Substitutions in an antibody Fv directed at ArdA

The surface that this antibody covered on ArdA, an antirestriction protein from Gammaproteobacteria, was made of helices and the loops beside them. Aromatic and aliphatic side chains formed a hydrophobic patch, with acidic residues both on one helix and in a neighbouring loop. All structures and binding outcomes described here were computed, not measured.

The target sequence was: IHYEEYFLTDYESSIDGLSSYISEYSLLDELNELASRLAMLSPDEIDLYQAAIEIGSSTSSIHDLIHLADNLDSFQQLAGVNNEYDLGYYWIEESGCYDFAQLSHISHYFDYERYGRDVCLEQGGIFHSGGYVYHTGG

The starting Fv was: VH: EVQLVQSGAEVKKPGSSVKVSCKASGGIFRINTFSWVRQAPGQGLEWMGAIPLFIGIANYAQKFQGRVTITADESTSTAYMELSSLRSEDTAVYYCARGGPPPFQLLYWGQGTLVTVSS VL: NFMLTQPHSVSESPGKTVTISCTRSSGSFKKLHVQWYQQRPGSAPTTVIYEGNRRLSGVPDRFSGSIDSSSNSASLTISGLKTEDEADYYCQSYDKSANELIFGGGTKLTVL

The predicted pose of the binder on its target:
Amino acid sequence: IHYEEYFLTDYESSIDGLSSYISEYSLLDELNELASRLAMLSPDEIDLYQAAIEIGSSTSSIHDLIHLADNLDSFQQLAGVNNEYDLGYYWIEESGCYDFAQLSHISHYFDYERYGRDVCLEQGGIFHSGGYVYHTGG
Amino acid sequence: EVQLVQSGAEVKKPGSSVKVSCKASGGIFRINTFSWVRQAPGQGLEWMGAIPLFIGIANYAQKFQGRVTITADESTSTAYMELSSLRSEDTAVYYCARGGPPPFQLLYWGQGTLVTVSS
Amino acid sequence: NFMLTQPHSVSESPGKTVTISCTRSSGSFKKLHVQWYQQRPGSAPTTVIYEGNRRLSGVPDRFSGSIDSSSNSASLTISGLKTEDEADYYCQSYDKSANELIFGGGTKLTVL
């Protein structure tokens, strides 16, 4: 057993869905390169990586997964945002985006869940164990 | 695909008003913020104001307060900017731009509308 | 309001790397509030970088953004420079106290 092959095997159980990309026909060099990239990720980055796989349209091959590991900064994660209500609340109340409108006196009338649902549909994001994750480039 | 299409060029006399439209397609209109930015000939970009559509209350750059009105019509997916008491200095290309949820981002731009103010 | 200062012009040869600076006069840059726009002659601006370092969809990887807190500056870096990159470049940030968007004066990039 080559050292890199053993190393990647350890990651298969910690990253949901990773094993579905590995076959008996996978190139050893690509698997070892992926394992090298994953070894450099923090626990928070691993959570983001898993969320990005669930979102991703460019995750059809091991090569795509290597590229994804190098481009996690293309995703935004909002910790503590776990549902559509939280997402609407975050953008309206917590982000600072609407502070200029002085909305605190009427904020109880806002339909945060509807706003959050529409934001989620617009962004194509998902709610994941580390919060809400979306691809910021489109 | 997000697209912003603006109304055509206008020639105006000093003291009059102009209203420029910006029709949006793609994305969900009601959650977005629309900004208006102008560019005088040979000059840089200048922010005029924005309307976050969920709130429906525009905010304006201090320089334009009292002369600019920014509105939107959800039924036609169109944002508007009206600038009153026009002066020759208001000759510029006027752009609409759409952000994402953060109202301080300008992610997609219209083609621009030339407004010429001359006597 | 604060001001954003950019060099009036920069030039560099095809294939090389250029960096365009954007210095904030007071207060610190927040990464979330920093955008970069490209404007080719006769055209509307287009967004190349948002949130300090994120590329808008369709923008080539050779465009990158960064923020240096020690110099209170943001930078746009273009590697592998191409003649099609010749344009004006504007940085933009947000003044929370005035609730206004602030643009830099723009930088004309010439590709020689």
């Amino acid at each position: 057993i080559h050292y890199e092959e053993y190393f990647l095997t350890d990651y298969e159980s910690s990253i949901d869905g990773l094993s579905s990309y590995i076959s008996e026909y996978s190139l050893l060099d690509e698997l070892n390169e992926l394992a090298s990239r994953l070894a450099m990720l923090s626990p928070d980055e691993i959570d983001l990586y898993q969320a990005a796989i669930e979102i991703g349209s460019s995750t059809s091959s091991i090569h795509d997964l290597i590229h994804l590991a190098d481009n996690l900064d293309s995703f935004q994660q909002l910790a503590g945002v776990n549902n559509e209500y939280d997402l609407g609340y975050y953008w309206i109340e917590e982000s600072g985006c609407y502070d200029f409108a002085q909305l605190s006196h009427i904020s109880h009338y806002f339909d945060y869940e509807r706003y959050g649902r529409d934001v989620c549909l617009e962004q194509g994001g998902i709610f994941h164990s580390g919060g809400y994750v979306y691809h910021t480039g489109g | 695909e997000v697209q912003l299409v603006q109304s055509g060029a206008e020639v105006k006399k000093p003291g009059s008003s102009v209203k420029v439209s910006c029709k949006a397609s793609g994305g969900i209109f009601r959650i977005n913020t629309f900004s208006w930015v102008r560019q005088a000939p040979g000059q840089g970009l200048e922010w005029m104001g924005a309307i976050p559509l969920f709130i429906g209350i525009a905010n304006y750059a201090q320089k334009f307060q009292g002369r600019v009105t920014i509105t939107a019509d959800e039924s036609t997916s169109t944002a508007y900017m009206e600038l009153s008491s026009l002066r020759s200095e208001d000759t510029a290309v006027y752009y609409c731009a759409r952000g994402g949820p953060p109202p301080f981002q300008l992610l997609y731009w219209g083609q621009g509308t030339l407004v010429t103010v001359s006597s | 309001n604060f001001m954003l200062t950019q060099p009036h012009s920069v030039s560099e040869s095809p294939g090389k790397t250029v960096t365009i600076s954007c210095t904030r006069s007071s207060g610190s840059f927040k990464k979330l509030h920093v955008q970069w726009y490209q404007q080719r002659p006769g055209s509307a601006p287009t967004t190349v970088i948002y949130e300090g370092n994120r590329r808008l969809s369709g923008v080539p990887d050779r465009f990158s953004g960064s923020i240096d807190s020690s110099s209170n500056s943001a930078s746009l870096t273009i590697s592998g420079l191409k003649t099609e990159d010749e344009a004006d470049y504007y940085c933009q940030s947000y003044d929370k106290s005035a609730n206004e968007l602030i643009f830099g004066g723009g930088t004309k990039l010439t590709v020689l």

Residues are numbered sequentially along each chain, not by an antibody scheme, and those without a heavy-chain or light-chain label belong to ArdA. At the start, CDR-H1 lay along the helix bearing D118 and E122, CDR-H2 met hydrophobic residues including Y98 and F110, and a proline-rich CDR-H3 rested against W91 and C97.

The first mutant carried heavy-chain P102N, replacing a CDR-H3 proline that touched W91 and C97. It was predicted to bind far more tightly than the starting Fv and became the best design so far. The asparagine lay against S95, and the antibody shifted, gaining a hydrogen bond from the heavy-chain I31 backbone to Y115 and bringing heavy-chain W47 and A50 onto F100. Proline restricts the backbone, so removing it may have let the loop, and with it the whole Fv, settle more favorably.

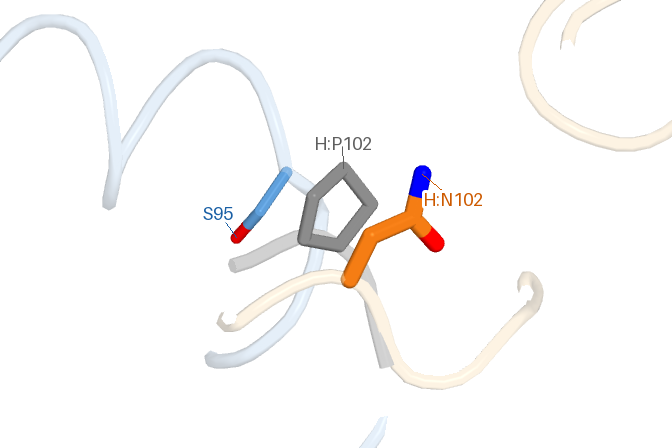
Heavy-chain P102N is shown near S95, with the old binder overlaid on the new pose, the old side chain gray, the new one orange and the target blue. Throughout, dashed lines are the polar contacts of just the one model drawn; the description keeps to bonds found in a majority of the models.

Heavy-chain I28V shortened a CDR-H1 side chain that rested on D118, L121 and E122. Predicted affinity decreased sharply, and isoleucine was kept. Valine touched E122 and hydrogen-bonded to it through its backbone, but no longer reached D118 or L121. Reduced coverage of the helix may have contributed in this design.

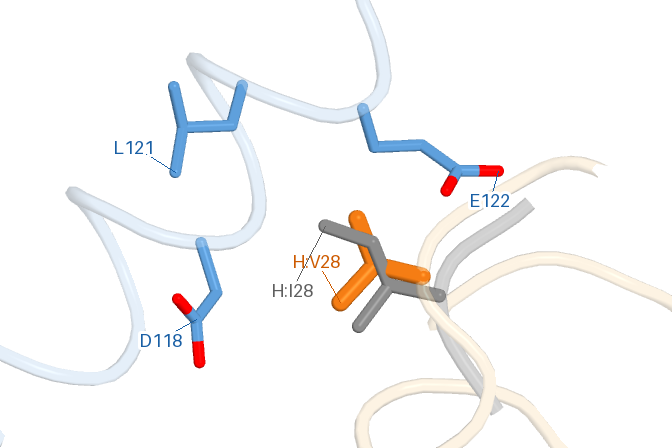
Heavy-chain I28V is shown with D118, L121 and E122.

The next mutant combined heavy-chain I31L with light-chain S57L and N99Y. The isoleucine had nestled among Y115, D118, V119 and E122, while the serine and asparagine had hydrogen-bonded to the backbones of G138 and F100, respectively. The mutant greatly underperformed in silico and was dropped. It could not be placed reliably on ArdA, so no contacts showed whether the altered branching of leucine or the light-chain changes were responsible.

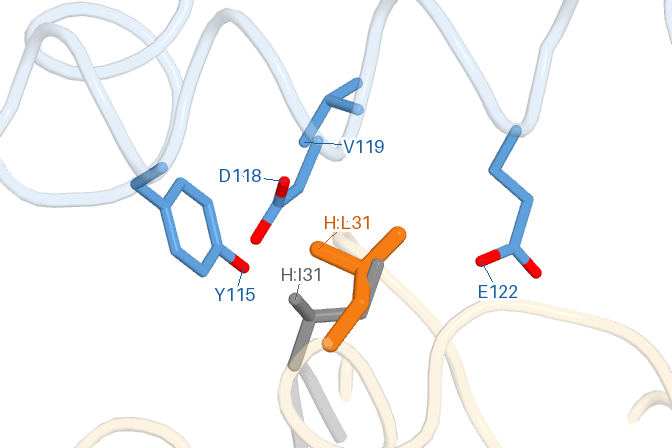
Heavy-chain I31L is shown with Y115, D118, V119 and E122.

Heavy-chain N59R, P101L and P103I came together. The asparagine had touched F100; the first proline had met W91, S95 and Y115, and the second C97 and F100. Predicted affinity increased, making this the best design so far. In a shifted pose, leucine contacted W91, V119 and Q123, with a hydrogen bond from its backbone to W91. Isoleucine lay against Y98 and F100 and formed a backbone-to-backbone hydrogen bond with C97, while arginine found no consistent partner. Proline lacks an amide hydrogen, so restoring backbone donors plausibly helped, although no substitution was tested separately.

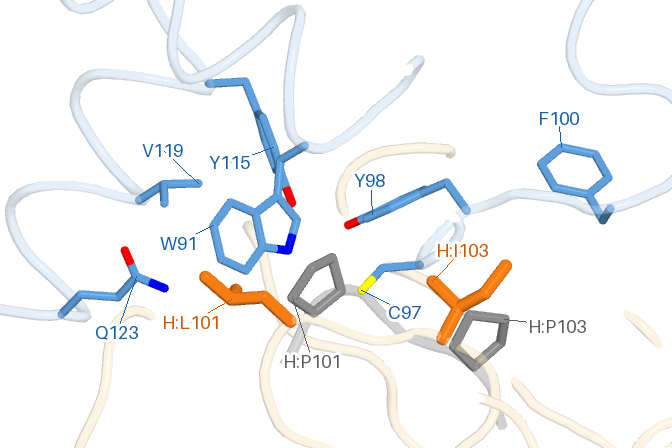
Heavy-chain P101L and P103I are shown with W91, C97, Y98, F100, Y115, V119 and Q123, the old binder overlaid on the new pose.

Heavy-chain I55F put an aromatic ring in CDR-H2, where isoleucine had contacted Y98, F100 and F110. This mutant was expected to be a much weaker binder and was set aside. The antibody adopted a different pose, with phenylalanine against W91 and Y115, suggesting that the larger side chain did not fit the original site in this particular background.

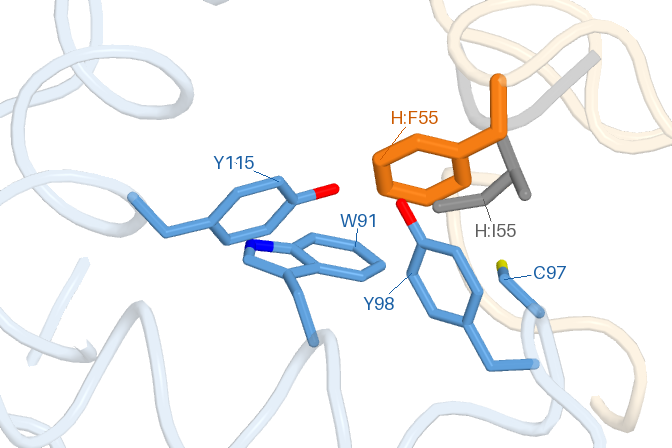
Heavy-chain I55F is shown with W91, C97, Y98 and Y115, the old binder overlaid on the new pose.

Heavy-chain N102V was tried with light-chain L32H and R54H. The asparagine had come to rest on C97, the leucine touched G96, and the arginine only grazed Q76 and T136. Together the substitutions were predicted to impair binding severely, and none was retained. No dependable pose emerged. Beta-branched valine might have constrained CDR-H3, but either histidine could also have been the cause.

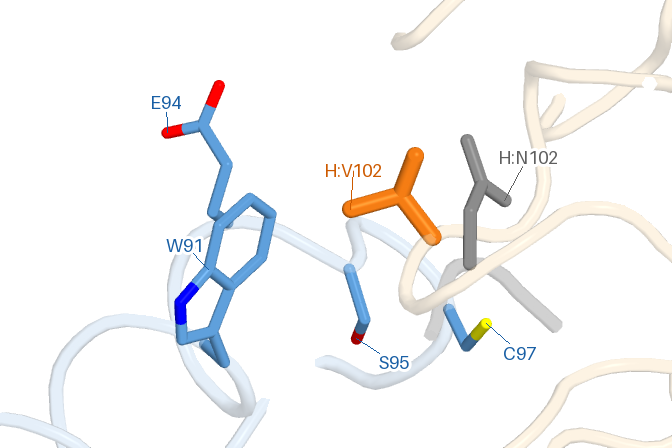
Heavy-chain N102V is shown with W91, E94, S95 and C97.

Another mutant joined heavy-chain I28N and N102F to light-chain L32V. The isoleucine had covered D118, L121 and E122, the asparagine C97, and the leucine G96. It was predicted to bind far more weakly than the best design so far and was discarded. Its position on the target was uncertain, leaving lost hydrophobic contact in CDR-H1 and excess bulk in CDR-H3 as possibilities only.

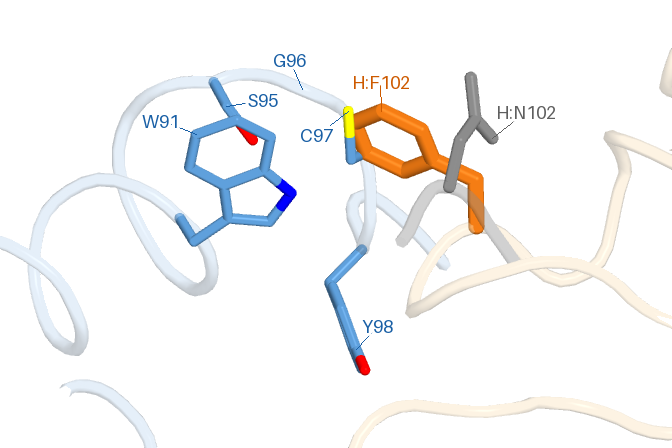
Heavy-chain N102F is shown with W91, S95, G96, C97 and Y98, the mutant overlaid on the earlier design's pose.

Light-chain K96S replaced a CDR-L3 lysine that lay along D99, F100 and A101 and formed a salt bridge with D99. Predicted affinity decreased, so lysine stayed. Serine only brushed D99, and although light-chain Y94 gained a hydrogen bond to that aspartate, this apparently did not make up for the lysine's charge and reach.

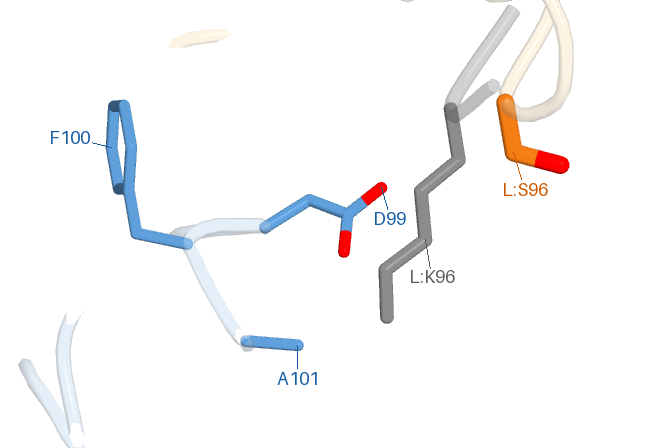
Light-chain K96S is shown with D99, F100 and A101.

Heavy-chain N32Y, I55F and I103E followed. The asparagine had scarcely reached E122. The CDR-H2 isoleucine had touched Y98, F100 and F110, and the CDR-H3 isoleucine had met Y98 and F100 while pairing with the C97 backbone. This mutant outperformed the best design so far in silico and took its place. Tyrosine lay against E122 and hydrogen-bonded to it, though heavy-chain R98 lost its salt bridge there. Phenylalanine sat among I92, Y98, F100, L103 and F110. Glutamate preserved the C97 pairing and added a hydrogen bond to the D99 backbone. Because heavy-chain I55F alone had been strongly unfavorable, one or both companions probably helped accommodate it, perhaps through the room left near F100 when the CDR-H3 isoleucine was removed.

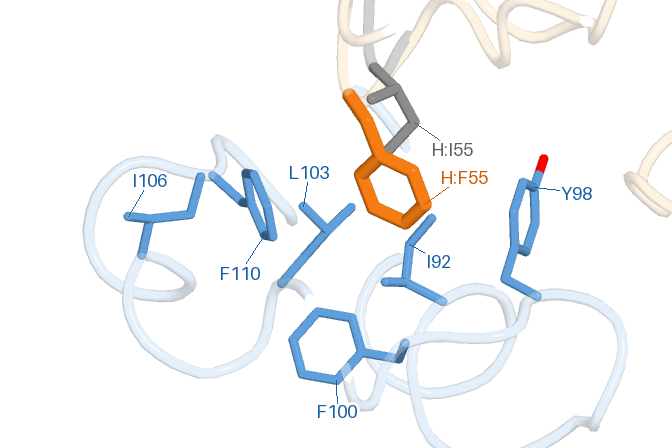
Heavy-chain I55F is shown with I92, Y98, F100, L103, I106 and F110.

Heavy-chain I31M and F55L were then combined with light-chain L32D. The isoleucine had contacted Y115, D118, V119 and E122, the phenylalanine the hydrophobic cluster just described, and the leucine G96 and C97. Predicted affinity decreased steeply, and the mutant was not kept. Methionine lost the E122 contact and the backbone hydrogen bond to Y115, the new leucine reached only L103 and F110, and aspartate merely skimmed S95. Poorer packing and added negative charge near an acidic surface could both have contributed.

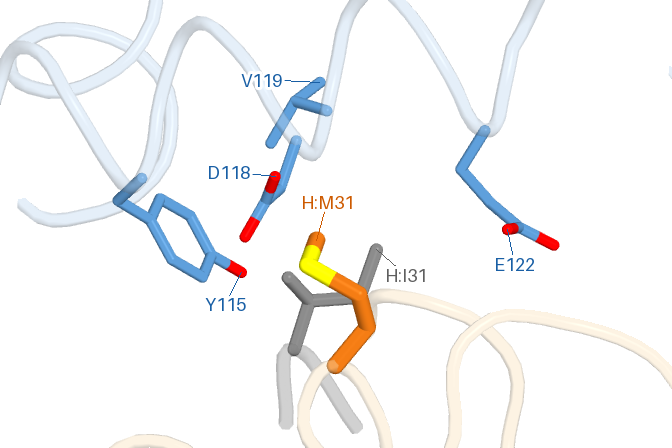
Heavy-chain I31M is shown with Y115, D118, V119 and E122.

In heavy-chain G27Y, Y32K and F55L, the outgoing residues were a glycine at the fringe of E122, the tyrosine hydrogen-bonded to E122, and the phenylalanine in the hydrophobic cluster. The result was expected to be a weaker binder and was not carried forward. The new tyrosine hardly engaged E122, lysine formed a salt bridge with it, and leucine touched only F100 and F110. Both mutants with this leucine covered less of the cluster, which suggested that the ring mattered, although neither isolated its effect.

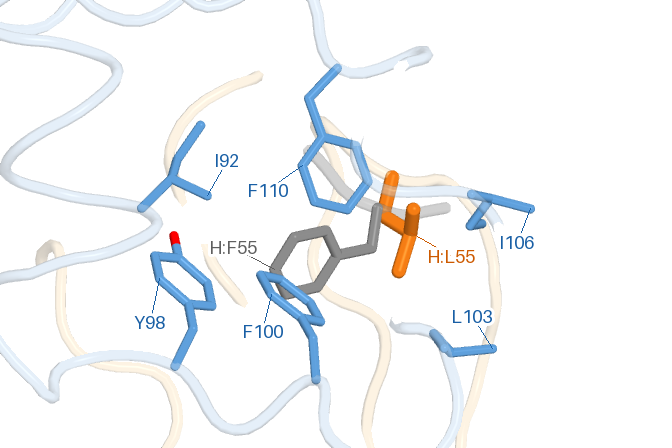
Heavy-chain F55L is shown with I92, Y98, F100, L103, I106 and F110.

Heavy-chain R30G, Y32V and E103R altered residues that made polar contacts. The arginine had formed a salt bridge with D118 while lying against the like-charged R114, the tyrosine had bonded to E122, and the glutamate to the backbones of C97 and D99. The mutant underperformed in silico by a wide margin and was rejected. With no trustworthy pose, the loss could not be traced to any one interaction.

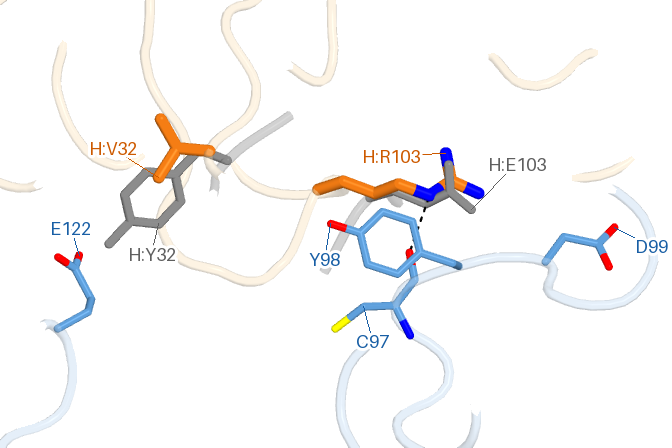
Heavy-chain E103R and Y32V are shown with C97, Y98, D99 and E122.

Heavy-chain F54I and F104T accompanied light-chain K96Y. The first phenylalanine had contacted I92, F110, D111, Y112 and Y115, the second had spanned C97 to D99, and the lysine had paired with D99. The combination was predicted to impair binding and was left behind. Isoleucine met just Y98 and Y115, threonine grazed C97, and tyrosine lay against D99 without a salt bridge. Smaller heavy-chain side chains and the missing charge may have shared the cost, the latter agreeing with light-chain K96S.

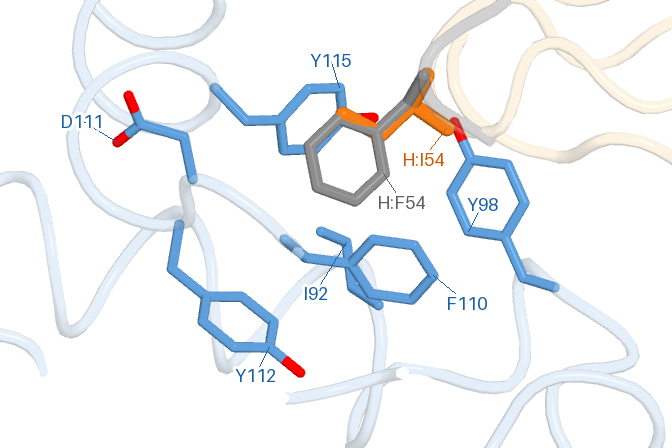
Heavy-chain F54I is shown with I92, Y98, F110, D111, Y112 and Y115.

Heavy-chain I28V and R59N were tried with light-chain N99S. The isoleucine had touched D118 and E122, the arginine by now hydrogen-bonded to the D99 backbone, and the light-chain asparagine made glancing contact with D99 and Q102. This mutant was predicted to bind more weakly and was not adopted. Valine kept the isoleucine's contacts, the new asparagine had no stable partner, and serine brushed Q102. The lost arginine hydrogen bond may have mattered, but valine alone had been unfavorable earlier, so the contacts did not settle the cause.

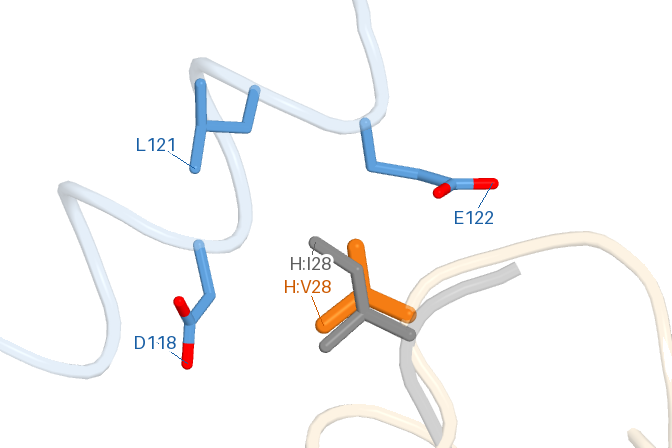
Heavy-chain I28V is shown with D118, L121 and E122.

The best design overall carried heavy-chain N32Y, I55F, N59R, P101L, P102N and P103E, with the light chain unchanged. It was predicted to bind far more tightly than the starting Fv, and its interface was modelled with confidence.

Its sequence was: VH: EVQLVQSGAEVKKPGSSVKVSCKASGGIFRIYTFSWVRQAPGQGLEWMGAIPLFFGIARYAQKFQGRVTITADESTSTAYMELSSLRSEDTAVYYCARGGLNEFQLLYWGQGTLVTVSS VL: NFMLTQPHSVSESPGKTVTISCTRSSGSFKKLHVQWYQQRPGSAPTTVIYEGNRRLSGVPDRFSGSIDSSSNSASLTISGLKTEDEADYYCQSYDKSANELIFGGGTKLTVL

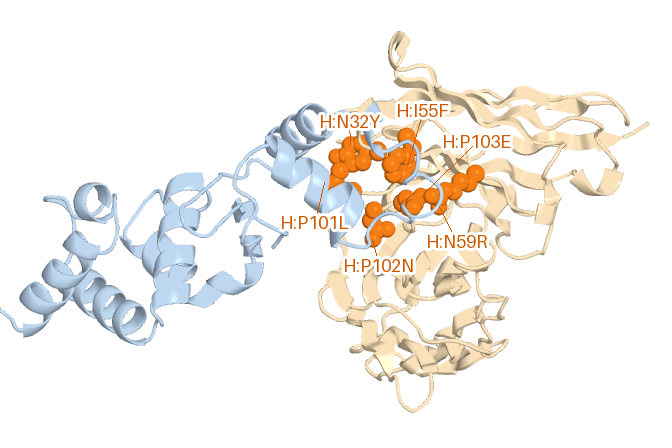
The whole final complex is shown with ArdA pale blue, the antibody pale orange, and side chains that differ from the start as orange spheres.

Taken together, the predictions favored aromatic rings at heavy-chain positions 54 and 55 to cover the hydrophobic patch around I92 and F110, the latter only with suitable accompanying residues. Along the helix bearing D118 and E122, they favored isoleucine at heavy-chain 28 and, on evidence from combined substitutions, heavy-chain R30, I31 and Y32. In CDR-H3 they favored asparagine over proline at heavy-chain 102, alongside heavy-chain L101 against W91, heavy-chain E103 paired with the C97 backbone, and heavy-chain F104 on the same target loop. Near D99 they favored lysine at light-chain 96. The changes to avoid, by these predictions, were trimming the hydrophobic side chains at heavy-chain 28, 54, 55 and 104, removing the positive partner of D99, and enlarging heavy-chain 55 on its own.